# Nanobody designs against an Ig-like domain of human obscurin-like protein 1

Target, obscurin-like protein 1 Ig-like domain: PPVHIVDPREHVFVHAITSECVMLACEVDREDAPVRWYKDGQEVEESDFVVLENEGPHRRLVLPATQPSDGGEFQCVAGDECAYFTVTIT

Starting nanobody: EVQLVESGGGLVQPGRSLTLSCAASGFIDDDSFEGWYRQAPGKQRELVAAIYRDRLFYADSVKGRFTISRDNAKNSIYLQMNSLRPEDTALYYCARTVYENHVTRTVWGQGTQVTVSS

Computed backbone of the complex, before any changes:
Amino acid sequence: PPVHIVDPREHVFVHAITSECVMLACEVDREDAPVRWYKDGQEVEESDFVVLENEGPHRRLVLPATQPSDGGEFQCVAGDECAYFTVTIT
Amino acid sequence: EVQLVESGGGLVQPGRSLTLSCAASGFIDDDSFEGWYRQAPGKQRELVAAIYRDRLFYADSVKGRFTISRDNAKNSIYLQMNSLRPEDTALYYCARTVYENHVTRTVWGQGTQVTVSS
């Protein structure tokens, strides 16, 4: 059956200050459903500065220590559905 | 609502150790990103060390010298600072970041001064 994103249901806007941690989260309706995260159209990969985490129905992207260049347009994609986040770091 | 209170700062000689403590007035769960940041005069605030779930983060400049830990029973995190250097002099802040209602929100403590000098 198709997977659905139950949260967020609207475009999310996040504002943070340089050095602050930023967290983005989606909730899906199936705990076994994979997601992919994108920043400005490029698939996000885990690194020392980017954490991708799944817990139950929750899918999280964490930026532990942000710089302005970490801002951008983020997307969480589950099946045919997408959640959108605009992150501004000053 | 969570409030954070740092303690343990002071004036110490190079090579000595300090332990910073950060007590939280509310519940800390595994979903929060908790960490120590520092800001030296004329510089931007930087992450020193953090805990997120089972992951630990350290700035390159402190790896091997500083250790972050958490005591959930006391709602506290700690920063053990060994082999202190003059360049570690800064105002040290505890911070807790949570995701709530589609917003990332960071709560900061007031800061505790660490001065490393002869």

All structures and outcomes here are computed rather than measured, with each effect judged by comparing predicted interfaces.

Design 1. Binder Arg53 changes to His in CDR2, and Tyr99 to Leu in CDR3. Arg53 forms salt bridges with target Glu53 and Glu55 but lies near target Arg60, while Tyr99 rests on target Met23, Leu24 and Ala25. The modelled interface improves, and this becomes the working design. His53 hydrogen-bonds to target Glu53, Leu99 covers Met23 and Ala25, and binder Thr97 now also reaches Met23. A compact aliphatic side chain may suit this hydrophobic strand, but the effects of the two changes cannot be separated.

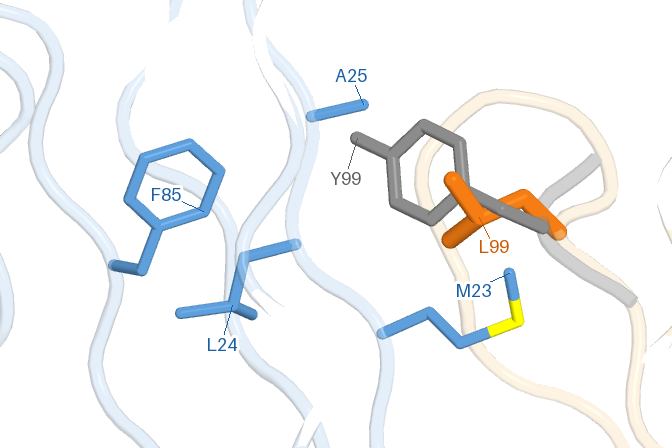
Tyr99 to Leu beside target Met23, Leu24 and Ala25, with the old side chain gray, the new one orange and target residues blue. In every panel, a dashed line is a polar contact in that particular model; the text counts only contacts that most of the models share.

Design 2. Binder Phe33 changes to Leu in CDR1, and Thr104 to Ile in CDR3. Phe33 touches target Cys21 and Pro64; Thr104 touches target Val22 and hydrogen-bonds to the Met23 backbone. Computed binding stays about level, and neither change is kept. Leu33 retains the ring's partners, and Ile104 trades the hydrogen bond for nonpolar contact with Met23. Binder Tyr37 gains a hydrogen bond to the target Pro64 backbone as binder Trp108 loses its bond to Glu20, so gains and losses may cancel.

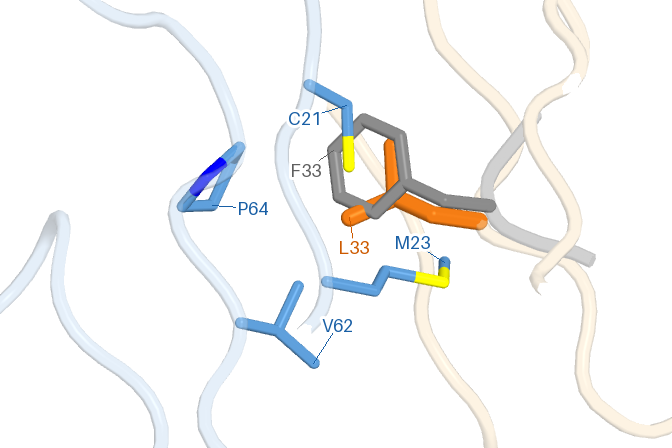
Phe33 to Leu among target Cys21, Met23, Val62 and Pro64.

Design 3. Binder Phe33 to Leu, over target Cys21 and Pro64, is paired with Asp54 to Thr, at a CDR2 position with no lasting target contact. The ranking is essentially unchanged, so design 1 remains the working design. Leu33 meets the same partners, and Thr54 stays unengaged. Leucine appears to supply enough hydrophobic surface to stand in for the ring.

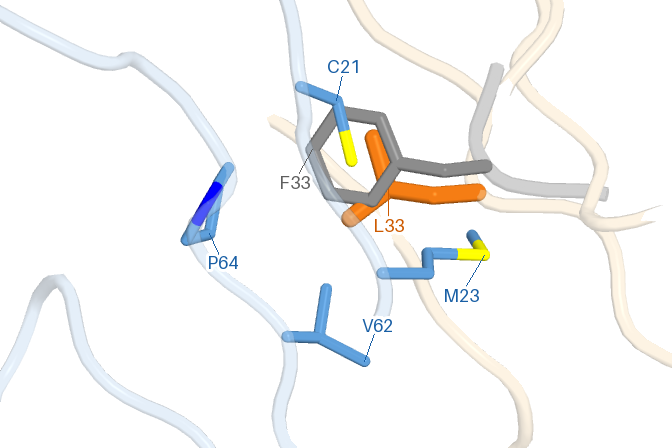
Phe33 to Leu, with target Cys21, Met23, Val62 and Pro64 around it.

Design 4. Binder Phe33 changes to Leu and His53 to Asn. The phenylalanine lies against target Cys21 and Pro64, and the histidine hydrogen-bonds to target Glu53. This is a poorer predicted binder and is set aside. Both new residues preserve those interactions, although binder Asp31 now sits near the similarly charged Glu53. The earlier tolerance of Leu33 casts suspicion on Asn53, but the contacts offer no clear explanation.

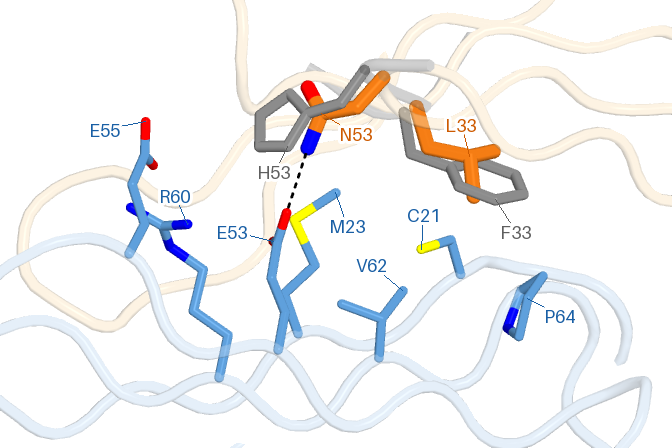
Phe33 to Leu and His53 to Asn, with target Cys21, Glu53 and Pro64.

Design 5. Binder His53, the hydrogen-bond partner of target Glu53, changes to Lys, alongside Phe33 to Leu over target Cys21 and Pro64. The pair ranks about level with the working design and is not adopted. Lys53 forms salt bridges with target Glu53 and Glu55 but approaches Arg60, and binder Trp108 leaves target Glu20. Because this patch carries both charges, repulsion may offset what a positive side chain gains.

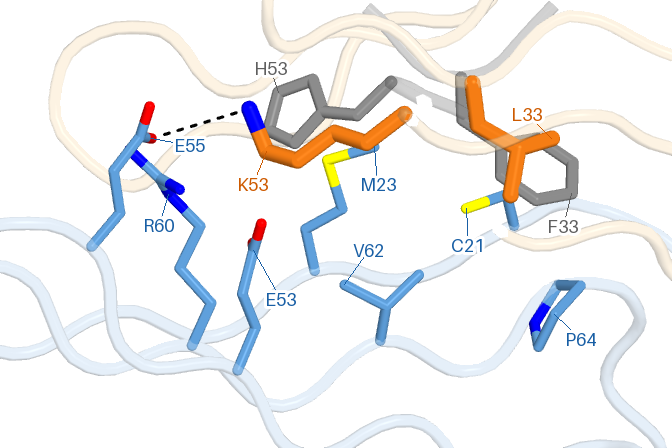
Phe33 to Leu and His53 to Lys, with target Cys21, Glu53, Glu55, Arg60 and Pro64.

Design 6. In the binder's CDR1, Asp31 changes to Asn and Phe33 to Leu. Asp31 forms a salt bridge with target Arg60 while lying near Glu55, and Phe33 contacts target Cys21 and Pro64. Predicted binding hardly moves, and the working design stands. Asn31 only grazes target Met23, Glu55 and Arg60, and binder Trp108 again parts from Glu20. Removing the charge gives up both an attraction and a repulsion, which may roughly balance.

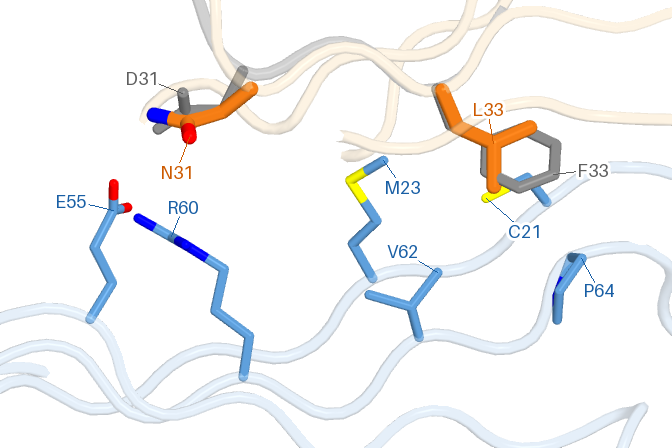
Asp31 to Asn and Phe33 to Leu near target Cys21, Glu55, Arg60 and Pro64.

Design 7. Binder Arg105, a CDR3 residue without a stable target partner, changes to Lys, and Phe33, on target Cys21 and Pro64, changes to Leu. The modelled interface is neither better nor worse, so both are dropped. Leu33 keeps those contacts and Lys105 finds none, as might be expected of a conservative change outside the contact surface.

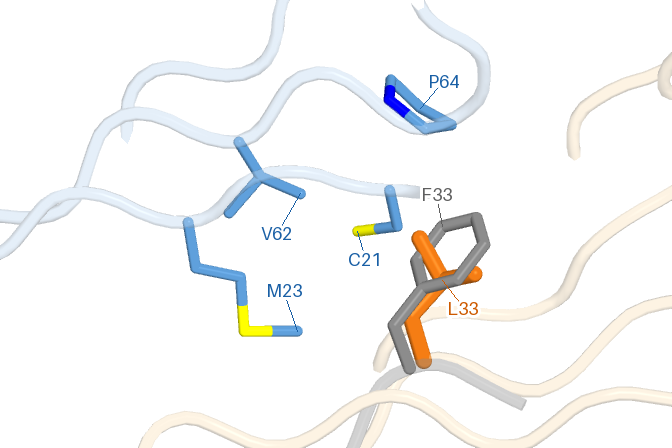
Phe33 to Leu next to target Cys21, Met23, Val62 and Pro64.

Design 8. Binder Phe33 changes to Val, and Tyr52 in CDR2 to Gln. Phe33 covers target Cys21 and Pro64, while Tyr52 lies across target Met23, Glu53 and Val62 and hydrogen-bonds to Glu53. Computed binding goes down sharply, and the design is discarded. Val33 touches Cys21, Met23 and Val62 but not Pro64, and Gln52 holds only Glu53. Binder Arg55 and Phe57 also slip off target Val51 and Pro64, respectively. Removing both rings probably leaves the hydrophobic centre underfilled, despite the surviving hydrogen bond.

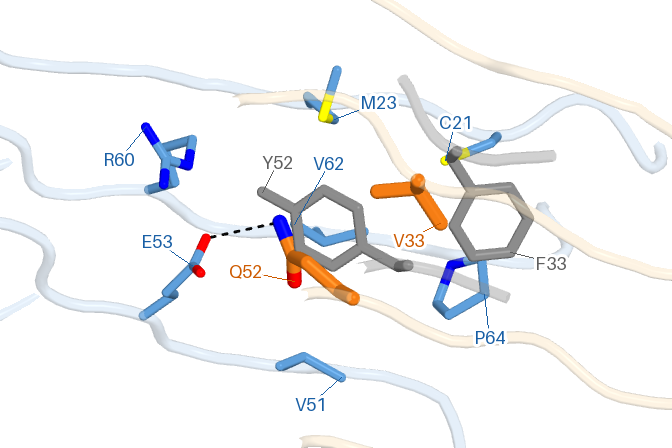
Tyr52 to Gln and Phe33 to Val, with target Cys21, Met23, Glu53, Val62 and Pro64.

Design 9. Binder His53 changes to Lys, and Thr97 in CDR3 to Val. His53 bonds to target Glu53, and Thr97 sits against target Cys21 and Met23. The result ranks lower and is not kept. Lys53 pairs with target Glu55 near Arg60, while Val97 has the same neighbours as threonine. Binder Asp31 loses its salt bridge to Arg60, and binder Trp108 its hydrogen bond to Glu20. Since Lys53 is tolerated in design 5, Val97 or the combination may be responsible.

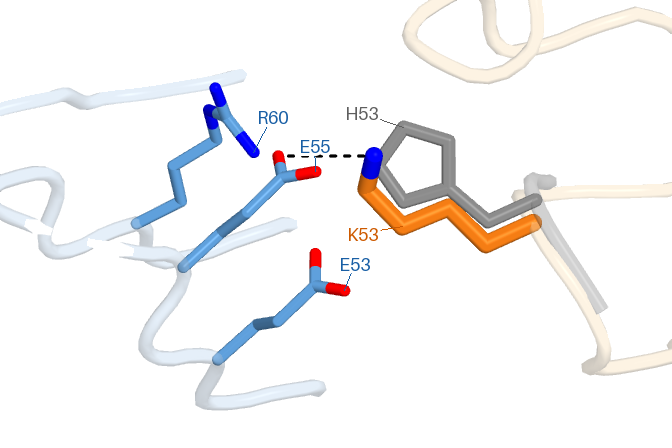
His53 to Lys beside target Glu53, Glu55 and Arg60.

Design 10. Binder Thr97 changes to Gly and Thr104 to Tyr. Between them, these threonines contact target Cys21, Val22 and Met23, including the Met23 backbone. The modelled interface deteriorates severely, leaving the working design in place. The binder cannot be positioned reliably, so its new contacts are unknown. Glycine may loosen CDR3, and tyrosine may be too bulky against the strand, but both ideas are conjecture.

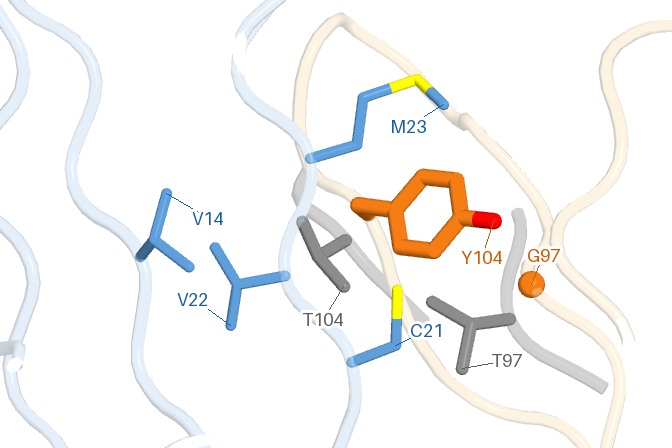
Thr97 to Gly and Thr104 to Tyr, with target Val14, Cys21, Val22 and Met23.

Design 11. Binder Arg55 in CDR2 changes to Leu, and Thr104 to Met. Arg55 forms a salt bridge with target Glu46 and leans on Val51; Thr104 meets target Val22 and the Met23 backbone. The changes are predicted to impair binding and are left behind. Leu55 retains only Val51, while Met104 reaches Val14 and Val22 without the backbone bond. Binder Thr106 replaces Trp108 as a hydrogen-bond partner of target Glu20. The lost salt bridge is a plausible cost, though methionine could also contribute.

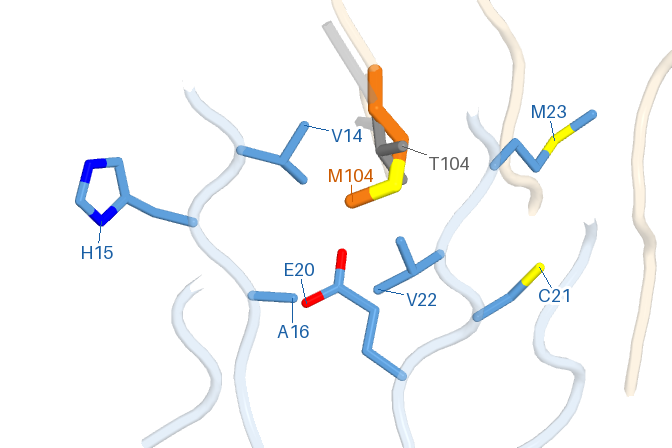
Thr104 to Met near target Val14, Glu20, Val22 and Met23.

Design 12. Binder Asp31, near target Glu55 and Arg60, changes to Tyr, and binder Tyr52, on target Met23, Glu53 and Val62, changes to Phe. Computed binding is much the same, and neither change carries forward. Tyr31 hydrogen-bonds to Glu53 and Glu55. Phe52 keeps the ring contacts, but it and binder His53 make no hydrogen bond to Glu53. The ring at position 52 may matter more than its hydroxyl, although Tyr31 could be masking a loss.

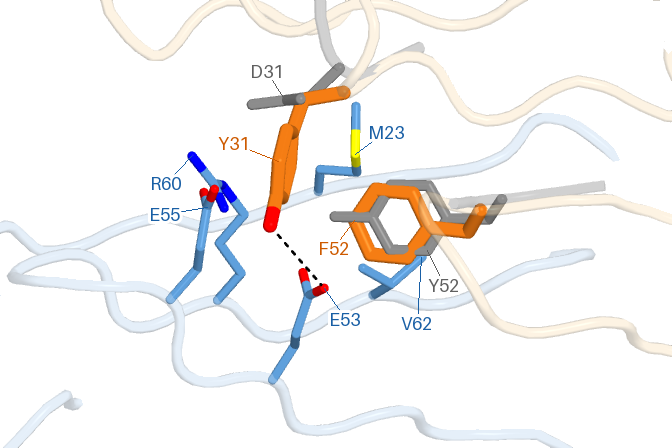
Asp31 to Tyr and Tyr52 to Phe, with target Met23, Glu53, Glu55, Arg60 and Val62.

Design 13. Binder His53, bonded to target Glu53, changes to Asp, and CDR3 Thr106, which touches target Glu20, changes to Arg. Predicted binding goes down, so the working design is retained. Arg106 gains a salt bridge with Glu20 and a hydrogen bond to the target Cys21 backbone. However, Asp53 puts negative charge beside Glu53, and binder His102 loses its hydrogen bond to target Asp7. These costs may outweigh the new attractions.

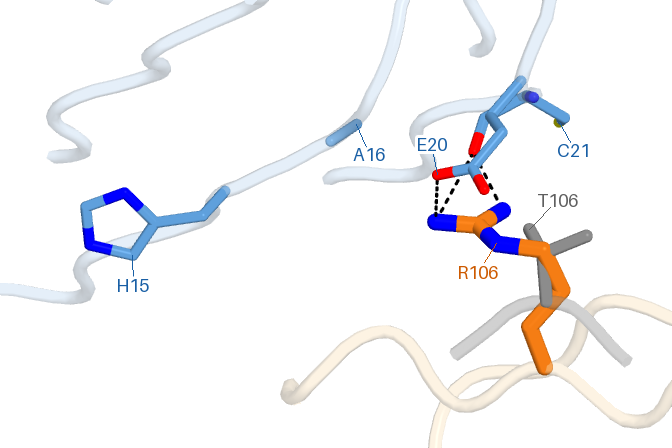
Thr106 to Arg beside target His15, Ala16, Glu20 and Cys21.

Design 14. Binder Phe33 changes to Leu and Thr97 to Val. Both old residues touch target Cys21, with Phe33 also on Pro64 and Thr97 on Met23. The design ranks lower and is dropped. Val97 keeps its partners, but Leu33 loses Cys21 and binder Trp108 leaves target Glu20. Val97 now features in two poorer designs whose other changes are tolerated together in design 5. This suggests that the threonine hydroxyl is useful, perhaps in shaping CDR3, though no target contact shows why.

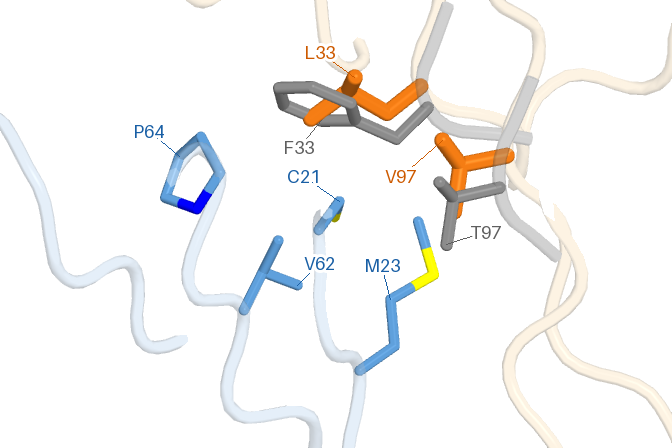
Phe33 to Leu and Thr97 to Val among target Cys21, Met23, Val62 and Pro64.

Design 15. Binder Thr104 changes to Ile and Arg105 to Thr. Thr104 touches target Val22 and bonds to the Met23 backbone, whereas Arg105 has no persistent partner. This is a better predicted binder and becomes the working design. Ile104 lies against Val22 and Met23, and Thr105 remains unengaged. Isoleucine plausibly suits these nonpolar neighbours, but it brings no net gain alongside Leu33 in design 2, so the benefit may depend on position 105 or on retaining Phe33.

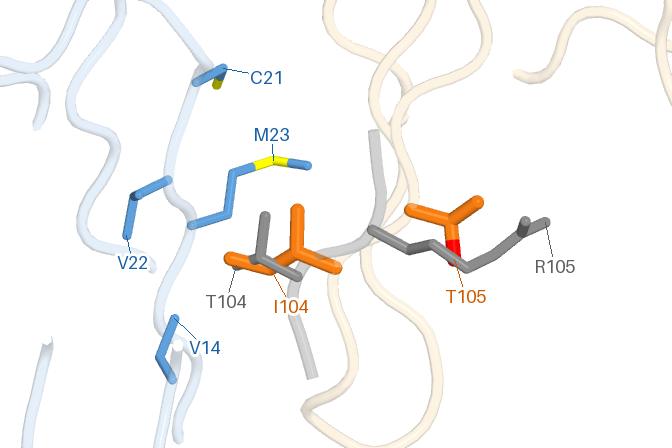
Thr104 to Ile and Arg105 to Thr, with target Val14, Cys21, Val22 and Met23.

Design 16. Binder Asp31 changes to Asn and Ser32 to Ala. In the working design, Asp31 sits near the negative target Glu55 without a steady salt bridge to Arg60, and Ser32 has no regular target contact. Computed binding goes up, and both changes are kept. Asn31 only brushes the target and Ala32 has no partner, yet binder Phe33 gains target Met23, binder Leu99 gains Leu24, and framework Arg45 forms a salt bridge with target Glu20. Reduced repulsion or a reshaped CDR1 may let the binder settle more closely. Asn31 gives no net gain in design 6, so neither change can be credited alone.

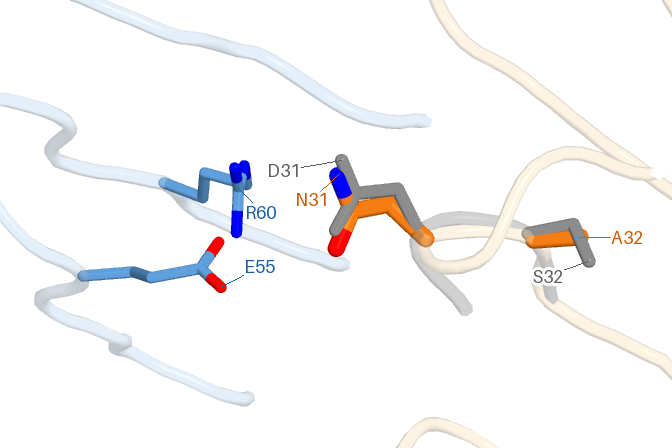
Asp31 to Asn and Ser32 to Ala near target Glu55 and Arg60.

Design 16 is the best overall and ranks far higher than the starting nanobody, with a confidently predicted interface. It carries Asp31 to Asn, Ser32 to Ala, Arg53 to His, Tyr99 to Leu, Thr104 to Ile and Arg105 to Thr.

Final nanobody: EVQLVESGGGLVQPGRSLTLSCAASGFIDDNAFEGWYRQAPGKQRELVAAIYHDRLFYADSVKGRFTISRDNAKNSIYLQMNSLRPEDTALYYCARTVLENHVITTVWGQGTQVTVSS

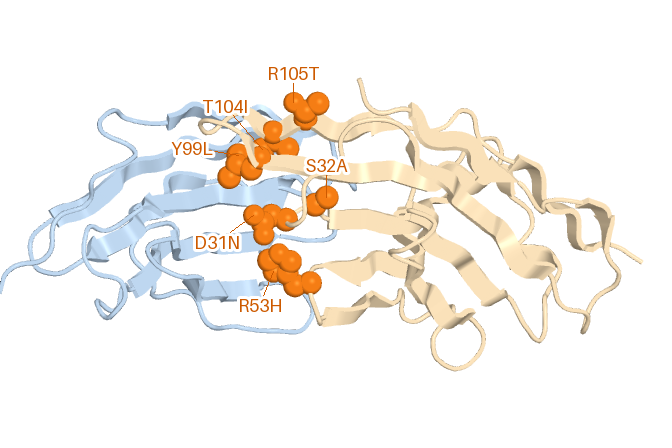
The final complex, with the target pale blue, the binder pale orange and side chains that differ from the start as orange spheres.

The predictions favor hydrophobic coverage of the target strand from Cys21 to Ala25 and of nearby Val51, Val62 and Pro64. The binder supplies this through aromatic Phe33, Tyr52 and Phe57 and aliphatic Leu47, Leu99 and Ile104, with threonine preferred at 97. Leucine is often tolerated at 33, and phenylalanine is tolerated at 52 alongside Tyr31.

Around that centre, the predictions favor hydrogen-bond donors or positive side chains facing the target's acids: binder His53 at Glu53, Arg55 at Glu46, Arg45 at Glu20 and His102 at Asp7. Near the mixed charges of target Glu53, Glu55 and Arg60, the best design uses polar Asn31 and His53 in place of a firmly charged pair. Although every change is tested in a pair, the predictions argue against Asp or Asn at binder position 53, Val at 97, Gly97 with Tyr104, Leu55 with Met104, and removing the rings at 33 and 52 together.